Side-chain preferences of a nanobody against an HPt domain

A phenylalanine on one of the target's helices lies at the centre of this binding site, surrounded in the starting model by side chains from the nanobody's framework and all three of its binding loops (CDRs). The target is an HPt domain-containing protein from Desulfobulbales. Every structure and effect on binding described here comes from computation rather than experiment.

Target sequence: MSARQLSDRIRLFLCEQFQLTPDQVAEMMPNFIATLSVHMENLERSLAADDPLVIGKAGHTIKGALLNLGLTDYAELAYAIEKMGKGGDRSADYKALVANLRRLITPLIG

Starting nanobody: QVQLQESGGGLVQAGGSLRLSCAASGSISSYNIMGWYRQAPGKQREFVAISFGDYTRYAGSVKGRFTISRDNAKNTVYLQMNSLEPEDTAVYYCNVQREITLYWGQGTQVTVSA

Folding the sequences together gives this model.
Amino acid sequence: MSARQLSDRIRLFLCEQFQLTPDQVAEMMPNFIATLSVHMENLERSLAADDPLVIGKAGHTIKGALLNLGLTDYAELAYAIEKMGKGGDRSADYKALVANLRRLITPLIG
Amino acid sequence: QVQLQESGGGLVQAGGSLRLSCAASGSISSYNIMGWYRQAPGKQREFVAISFGDYTRYAGSVKGRFTISRDNAKNTVYLQMNSLEPEDTAVYYCNVQREITLYWGQGTQVTVSA
Repeated sequence: MSARQLSDRIRLFLCEQFQLTPDQVAEMMPNFIATLSVHMENLERSLAADDPLVIGKAGHTIKGALLNLGLTDYAELAYAIEKMGKGGDRSADYKALVANLRRLITPLIG
Repeated sequence: QVQLQESGGGLVQAGGSLRLSCAASGSISSYNIMGWYRQAPGKQREFVAISFGDYTRYAGSVKGRFTISRDNAKNTVYLQMNSLEPEDTAVYYCNVQREITLYWGQGTQVTVSA
């Protein structure tokens, strides 16, 4: 999905939910992008911990941010990471899962 | 389900101040979008302020006079209202976005007398 398509999804969702104008959401969009970037970076950094719980907590955080912006399909990917991590699953390929989420949201966040 | 309870409304003279509070029944995090809206008699509900992480934004009519803040440890968002004008008279509602659902409080009346 392109950066424009992702931005349009967020705009339409927030305009409907918060009764905001498109111009108001457009002004806010850089902050939404910055917040997602921070959470994605934190999730990637969590991979250095040899502790699925740390990874799962970082997955929870980016899942919440994605849901708040109406990106439910991407939030499901983050939820899978959260669930496996909090469940202590040491057999999961967390690097691959995190890289896939990064790849899918990169058009929006860079 | 998130339940929101506003408080701190009341009657105040023009030029005065009020602080509204909105307590949430569930935990809130920096990524939860929270806001204040108001509805004057005979008018549509209008945006007042929104908070998202470190980002805040205000309606032009209240910028410089109102400040939104949050205390995530108390699951509470605040609206500090200074230099109140009669045109600020309205029912004030808070809201919070949890997952994909926007939850609203029941409102608190603010009345600013000339």

Residues are numbered sequentially along each chain, not by an antibody scheme, making that phenylalanine Phe18. Each variant is compared with its parent, the best design so far, and its swaps are dropped unless stated otherwise.

I50V shortens a CDR2 isoleucine that rests against the target's Phe18 and Met28. The variant is predicted to bind worse. It has no reliable modelled placement, but losing a methyl group plausibly loosens the hydrophobic packing.

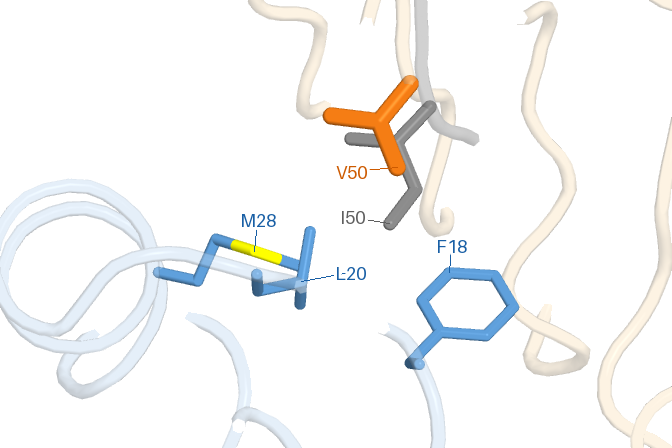
I50V near target Phe18, Leu20 and Met28, with the old side chain gray, the new one orange and target residues blue. Here and below, any dashes link polar atoms that lie close in one sampled model; some don't hold up in repeat predictions, and the text doesn't count them.

F52D puts aspartate in place of the CDR2 ring lying on target Asn31, Phe32 and Thr35. It ranks far lower. The geometry is uncertain, though burying a charge beside Phe32 would probably be costly.

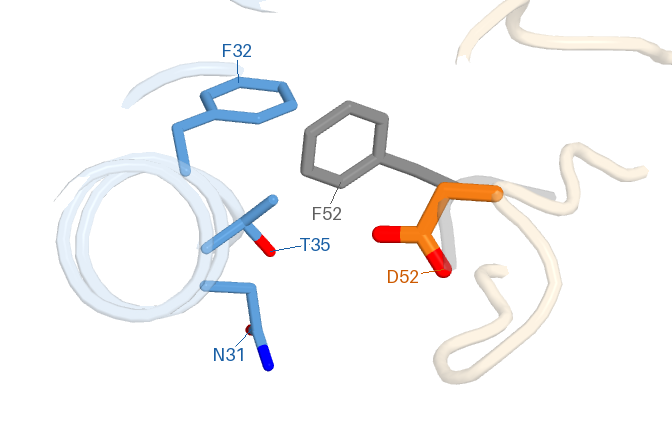
F52D laid onto the parent's pose, beside target Asn31, Phe32 and Thr35.

Y31F+E99G alters a CDR1 tyrosine touching target Thr61, Gly64 and Ala65, and a CDR3 glutamate touching Leu67. The pair is predicted to be harmless but no improvement, so the parent stays. The new ring meets Thr35, Ala65, Asn68 and Leu69, the glycine only grazes Leu67 and Asn68, and binder Leu102 loses target Gln17. The tie could conceal opposing effects.

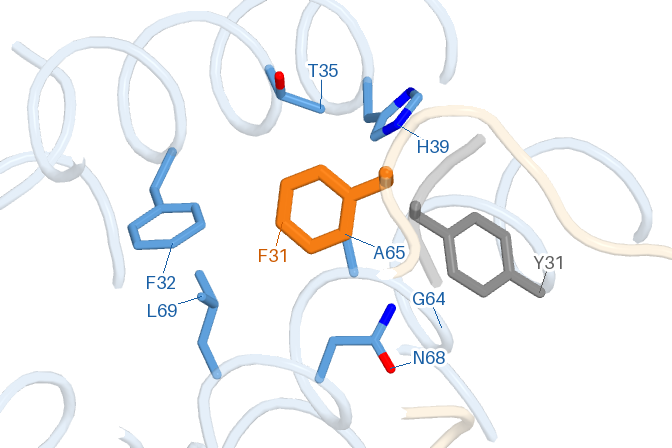
Y31F among target Thr35, Ala65, Asn68 and Leu69.

Y31M exchanges the same tyrosine, on target Thr61, Gly64 and Ala65, for methionine. This swap is predicted to be harmful. Its contacts cannot be assigned, but a flexible chain may cover the helix less well than a flat ring.

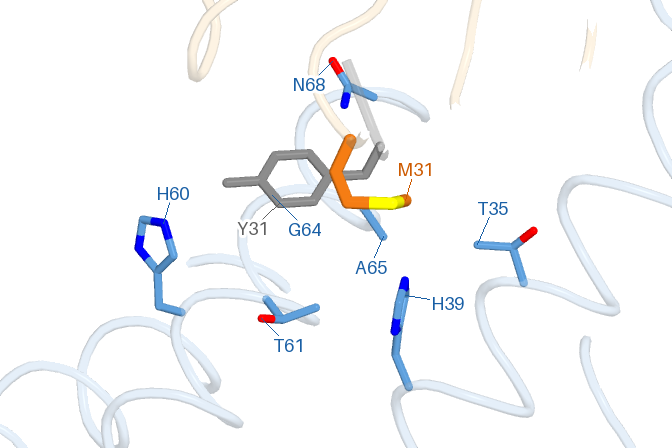
Y31M near target Thr61, Gly64 and Ala65.

F52S+Q97A shrinks both the ring on target Asn31, Phe32 and Thr35 and a CDR3 glutamine against Phe13, Phe18 and Asn68. Predicted binding is much worse, and no dependable complex emerges. Both swaps probably leave gaps, although their shares cannot be separated.

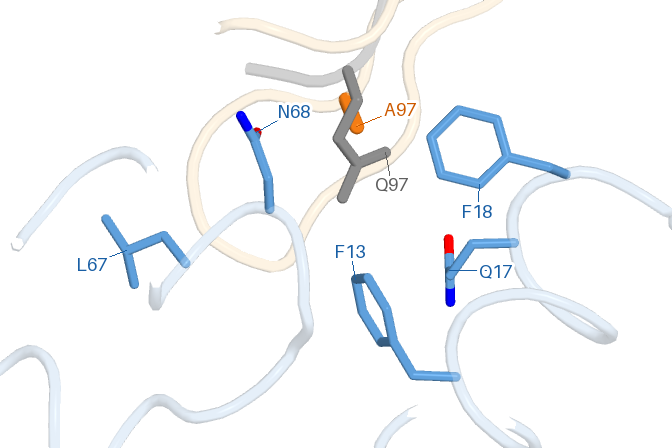
Q97A with target Phe13, Phe18 and Asn68.

I50W enlarges the isoleucine that contacts target Phe18 and Met28. The variant ranks much lower and cannot be placed with confidence. Since valine also lost ground, this space seems to fit isoleucine closely.

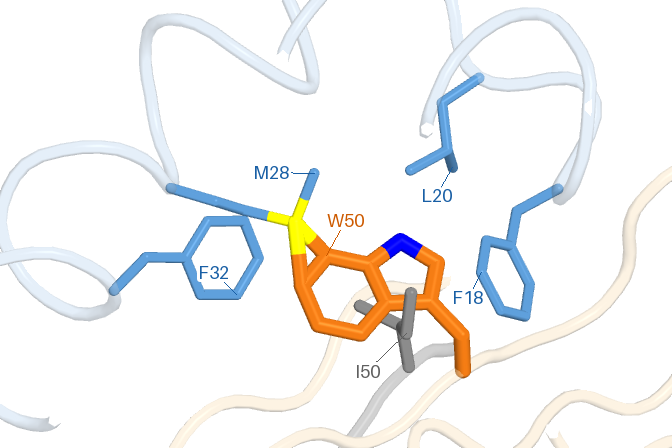
I50W beside target Phe18, Leu20, Met28 and Phe32.

N32Q lengthens a CDR1 asparagine that just brushes target Asn68. It is predicted to bind better and becomes the parent. The glutamine is equally peripheral, but binder Ile33 gains Asn68, and binder Phe47 and Arg57 gain Met28. The nanobody's Tyr31 moves from Gly64 and Ala65 toward Thr35 and His39, while its Gln97 leaves Phe13 and hydrogen-bonds to Gln17. The benefit therefore appears indirect.

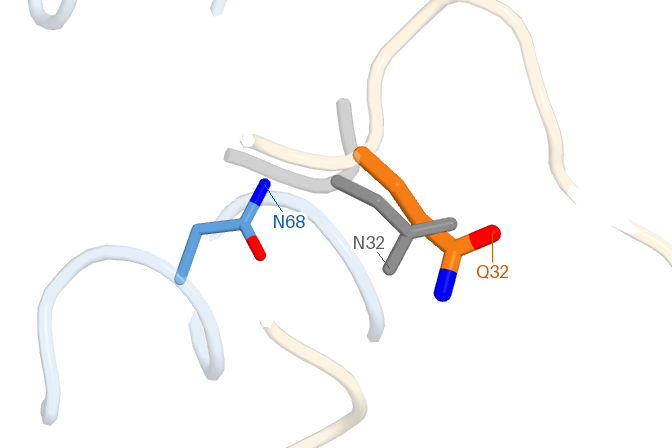
N32Q next to target Asn68.

Y31K+T101E introduces two charges. Binder Tyr31 now lies against target Thr35 and His39, its backbone hydrogen-bonded to Asn68, while Thr101 in CDR3 scarcely reaches Gln17. The combination is predicted to be very harmful. Without a trustworthy structure, lost ring packing is a reasonable guess, but the glutamate may contribute.

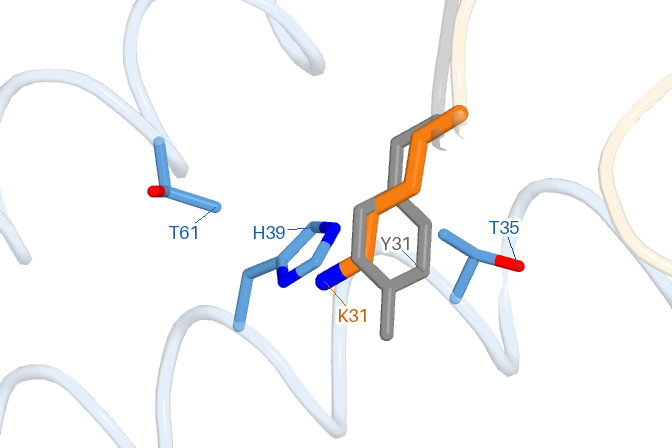
Y31K with target Thr35, His39 and Thr61.

Q97T+E99V places branched residues in CDR3, where the glutamine hydrogen-bonds to target Gln17 and touches Phe18, and the glutamate meets Leu67. It ranks far below the parent, with its arrangement unresolved. Threonine may be too short to keep the hydrogen bond, though neither swap is isolated.

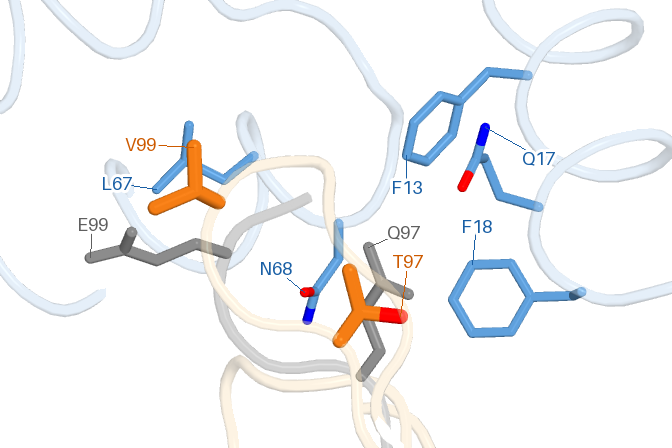
Q97T+E99V near target Gln17, Phe18 and Leu67.

Q97L replaces only that glutamine, the partner of target Gln17 and Phe18. The variant is predicted to bind worse. Leucine settles against Phe13, Phe18 and Asn68 but cannot hydrogen-bond through its side chain, and the bond from binder Ile100's backbone to Gln17 also disappears. Extra hydrophobicity apparently does not repay these polar losses.

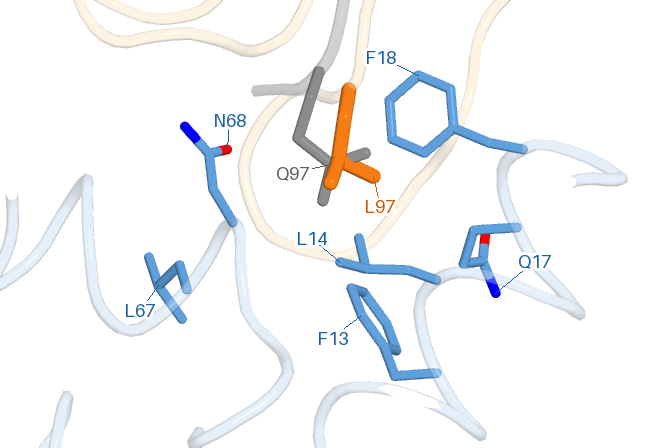
Q97L among target Phe13, Gln17, Phe18 and Asn68.

Y31R+L102E swaps the tyrosine on target Thr35 and His39 together with a CDR3 leucine covering Gln17 and Phe18. The result ranks much lower. No clear binding mode is found, and either lost aromatic packing or a carboxylate beside Phe18 could be responsible.

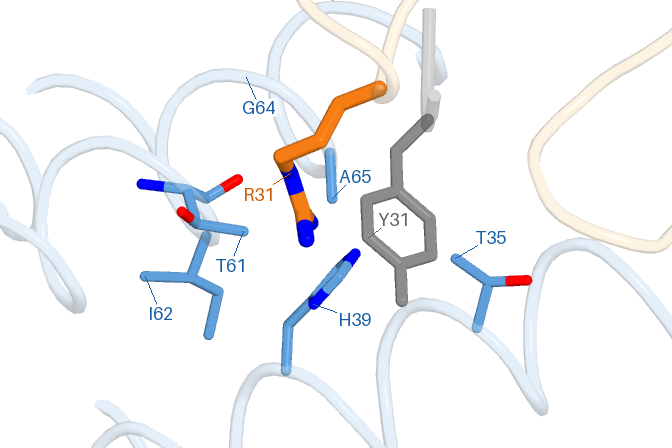
Y31R superimposed on the parent's pose, near target Thr35, His39 and Thr61.

Y55R substitutes arginine for a CDR2 tyrosine resting on target Met28 and Asn31. It is predicted to be strongly harmful. The new contacts are uncertain, but methionine probably suits an aromatic neighbour better than a charged one, even with acidic Glu27 nearby.

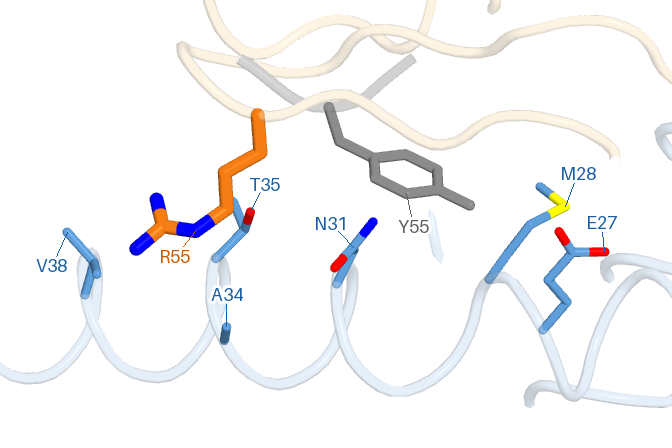
Y55R beside target Glu27, Met28 and Asn31.

E99G, now alone, removes the side chain that touches target Leu67. The swap is predicted to be helpful and joins N32Q in the parent. Glycine makes only glancing contact with Leu67 and Asn68, while binder Ile100 gains target Thr72. Removing a charge beside leucine, or letting the loop bend more freely, may explain the gain.

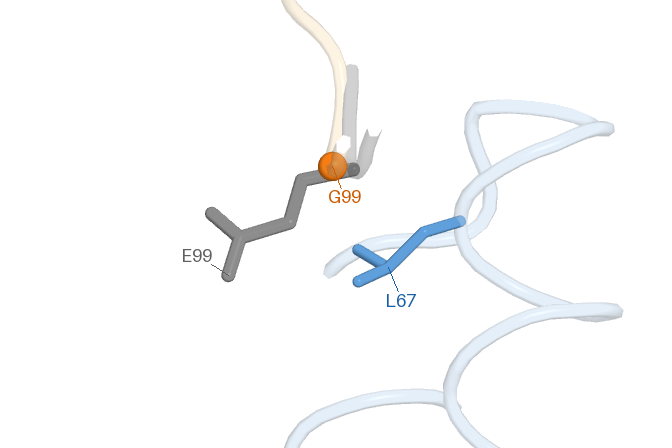
E99G next to target Leu67.

I33M straightens a branched CDR1 side chain set against target Phe18, Phe32 and Asn68. The variant is predicted to bind far worse. Methionine keeps those partners and adds Leu14, yet binder Tyr31 loses Thr35 and binder Ile100 loses Thr72. The longer chain may displace the surrounding loops, so an added contact need not be a gain.

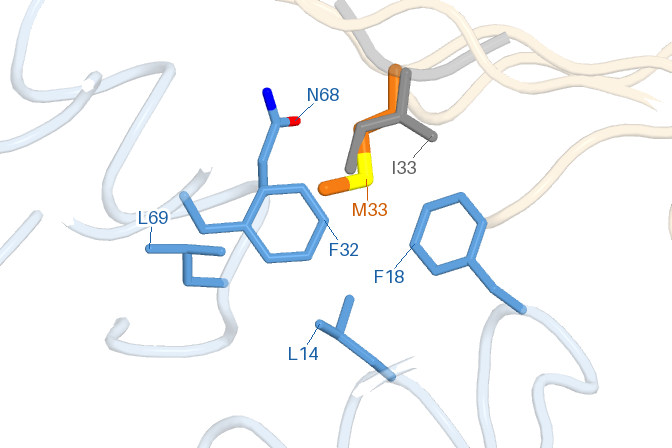
I33M among target Leu14, Phe18, Phe32 and Asn68.

I33Y+L102I changes that same isoleucine, on target Phe18, Phe32 and Asn68, and the leucine over Gln17 and Phe18. It ranks far lower and yields no convincing placement. Crowding by tyrosine would agree with the methionine result, although the second swap may also matter.

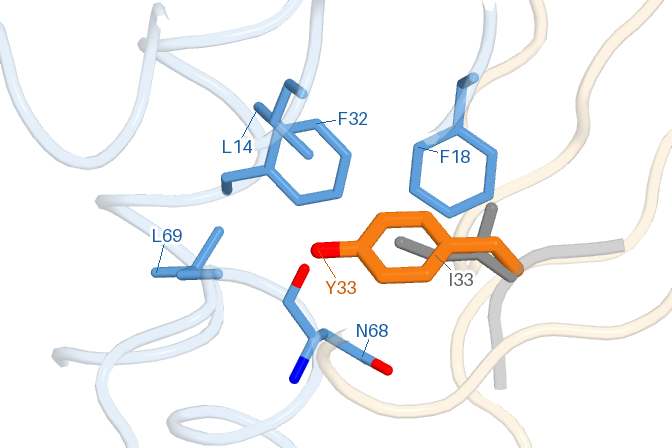
I33Y laid onto the parent's pose, with target Phe18, Phe32 and Asn68.

Y31F by itself removes the hydroxyl from the tyrosine contacting target Thr35, His39 and Asn68. This is predicted to be very harmful. Phenylalanine touches Thr35 and Thr61 and retains the backbone bond to Asn68. However, binder Gln97 trades its hydrogen bond with Gln17 for one with Asn68's backbone, and binder Ile100 leaves Thr72. The hydroxyl may help orient the nanobody, and its loss may have offset E99G in the earlier pair, though the parent differed.

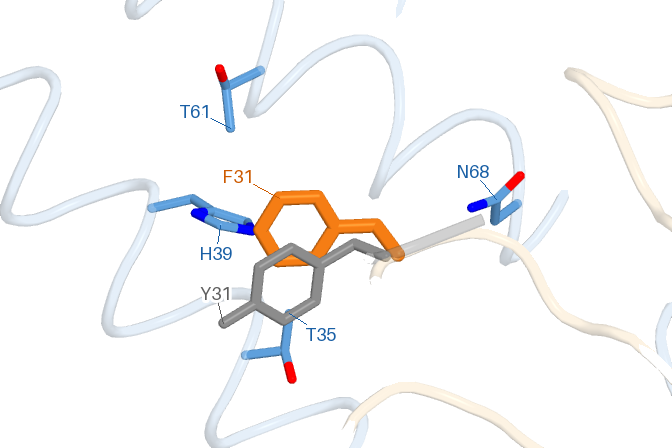
Y31F near target Thr35, His39, Thr61 and Asn68.

R57Y+I100L replaces a CDR2 arginine salt-bridged to target Glu27 and a CDR3 isoleucine that touches Thr72 and bonds through its backbone to Gln17. The variant is predicted to bind far better, and both swaps are carried forward. Tyrosine hydrogen-bonds to Glu27 and lies along Gln24 and Met28, while leucine keeps the old contacts and adds Phe13 and Leu67. Each seems to extend packing while preserving a polar link, so neither can take sole credit.

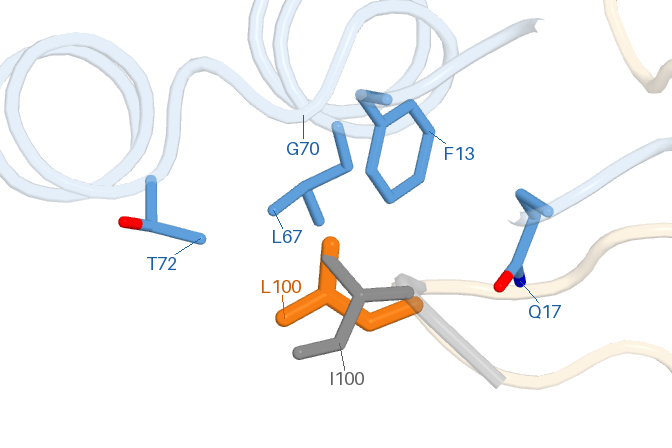
I100L with target Phe13, Gln17, Leu67 and Thr72.

F52W enlarges the ring now touching target Asn31 and Phe32. It ranks about level with the parent, which is retained. Tryptophan leaves Asn31 and spans Phe32, Thr35, Ala65, Asn68 and Leu69, while binder Tyr55 gains Phe32. There seems to be room for a larger aromatic, but the contacts do not explain why it brings no benefit.

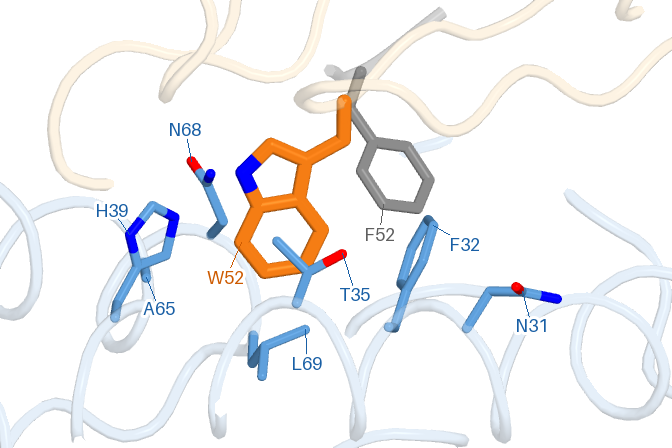
F52W among target Asn31, Phe32, Thr35, Ala65, Asn68 and Leu69.

The best design is N32Q+R57Y+E99G+I100L, which has a confidently modelled interface and is predicted to bind far better than the start.

Final nanobody: QVQLQESGGGLVQAGGSLRLSCAASGSISSYQIMGWYRQAPGKQREFVAISFGDYTYYAGSVKGRFTISRDNAKNTVYLQMNSLEPEDTAVYYCNVQRGLTLYWGQGTQVTVSA

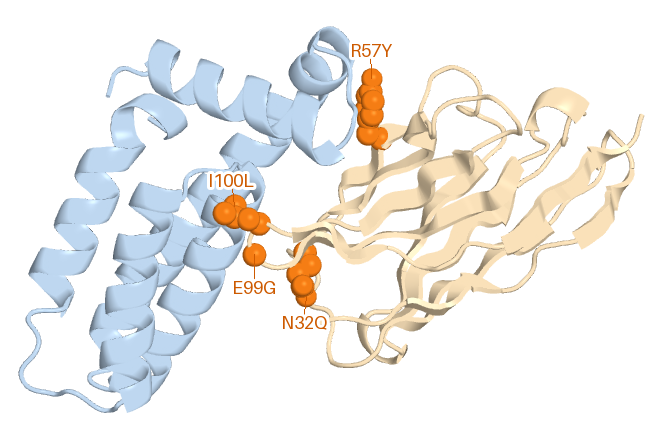
The final complex, with the target pale blue, the binder pale orange and side chains that differ from the start as orange spheres.

The predictions favor a close, largely hydrophobic enclosure of target Phe18, formed by binder Ile33, Tyr37, Ile50, Gln97 and Leu102. Isoleucine is preferred over the alternatives tried at 33 and 50, and glutamine at 97 supplies a hydrogen bond to target Gln17. Aromatic side chains at binder positions 52, 55 and 57 suit the helix bearing Glu27, Met28 and Phe32. Position 31 favors tyrosine, which in the final model hydrogen-bonds to target His60.

Around this core, the models prefer glutamine at 32, glycine at 99 and, tested only alongside Tyr57, leucine at 100 reaching target Phe13 and Leu67. They argue against replacing interface rings with charges, resizing the central isoleucines, or trading the hydrogen bonds to Gln17 for more hydrophobic contact.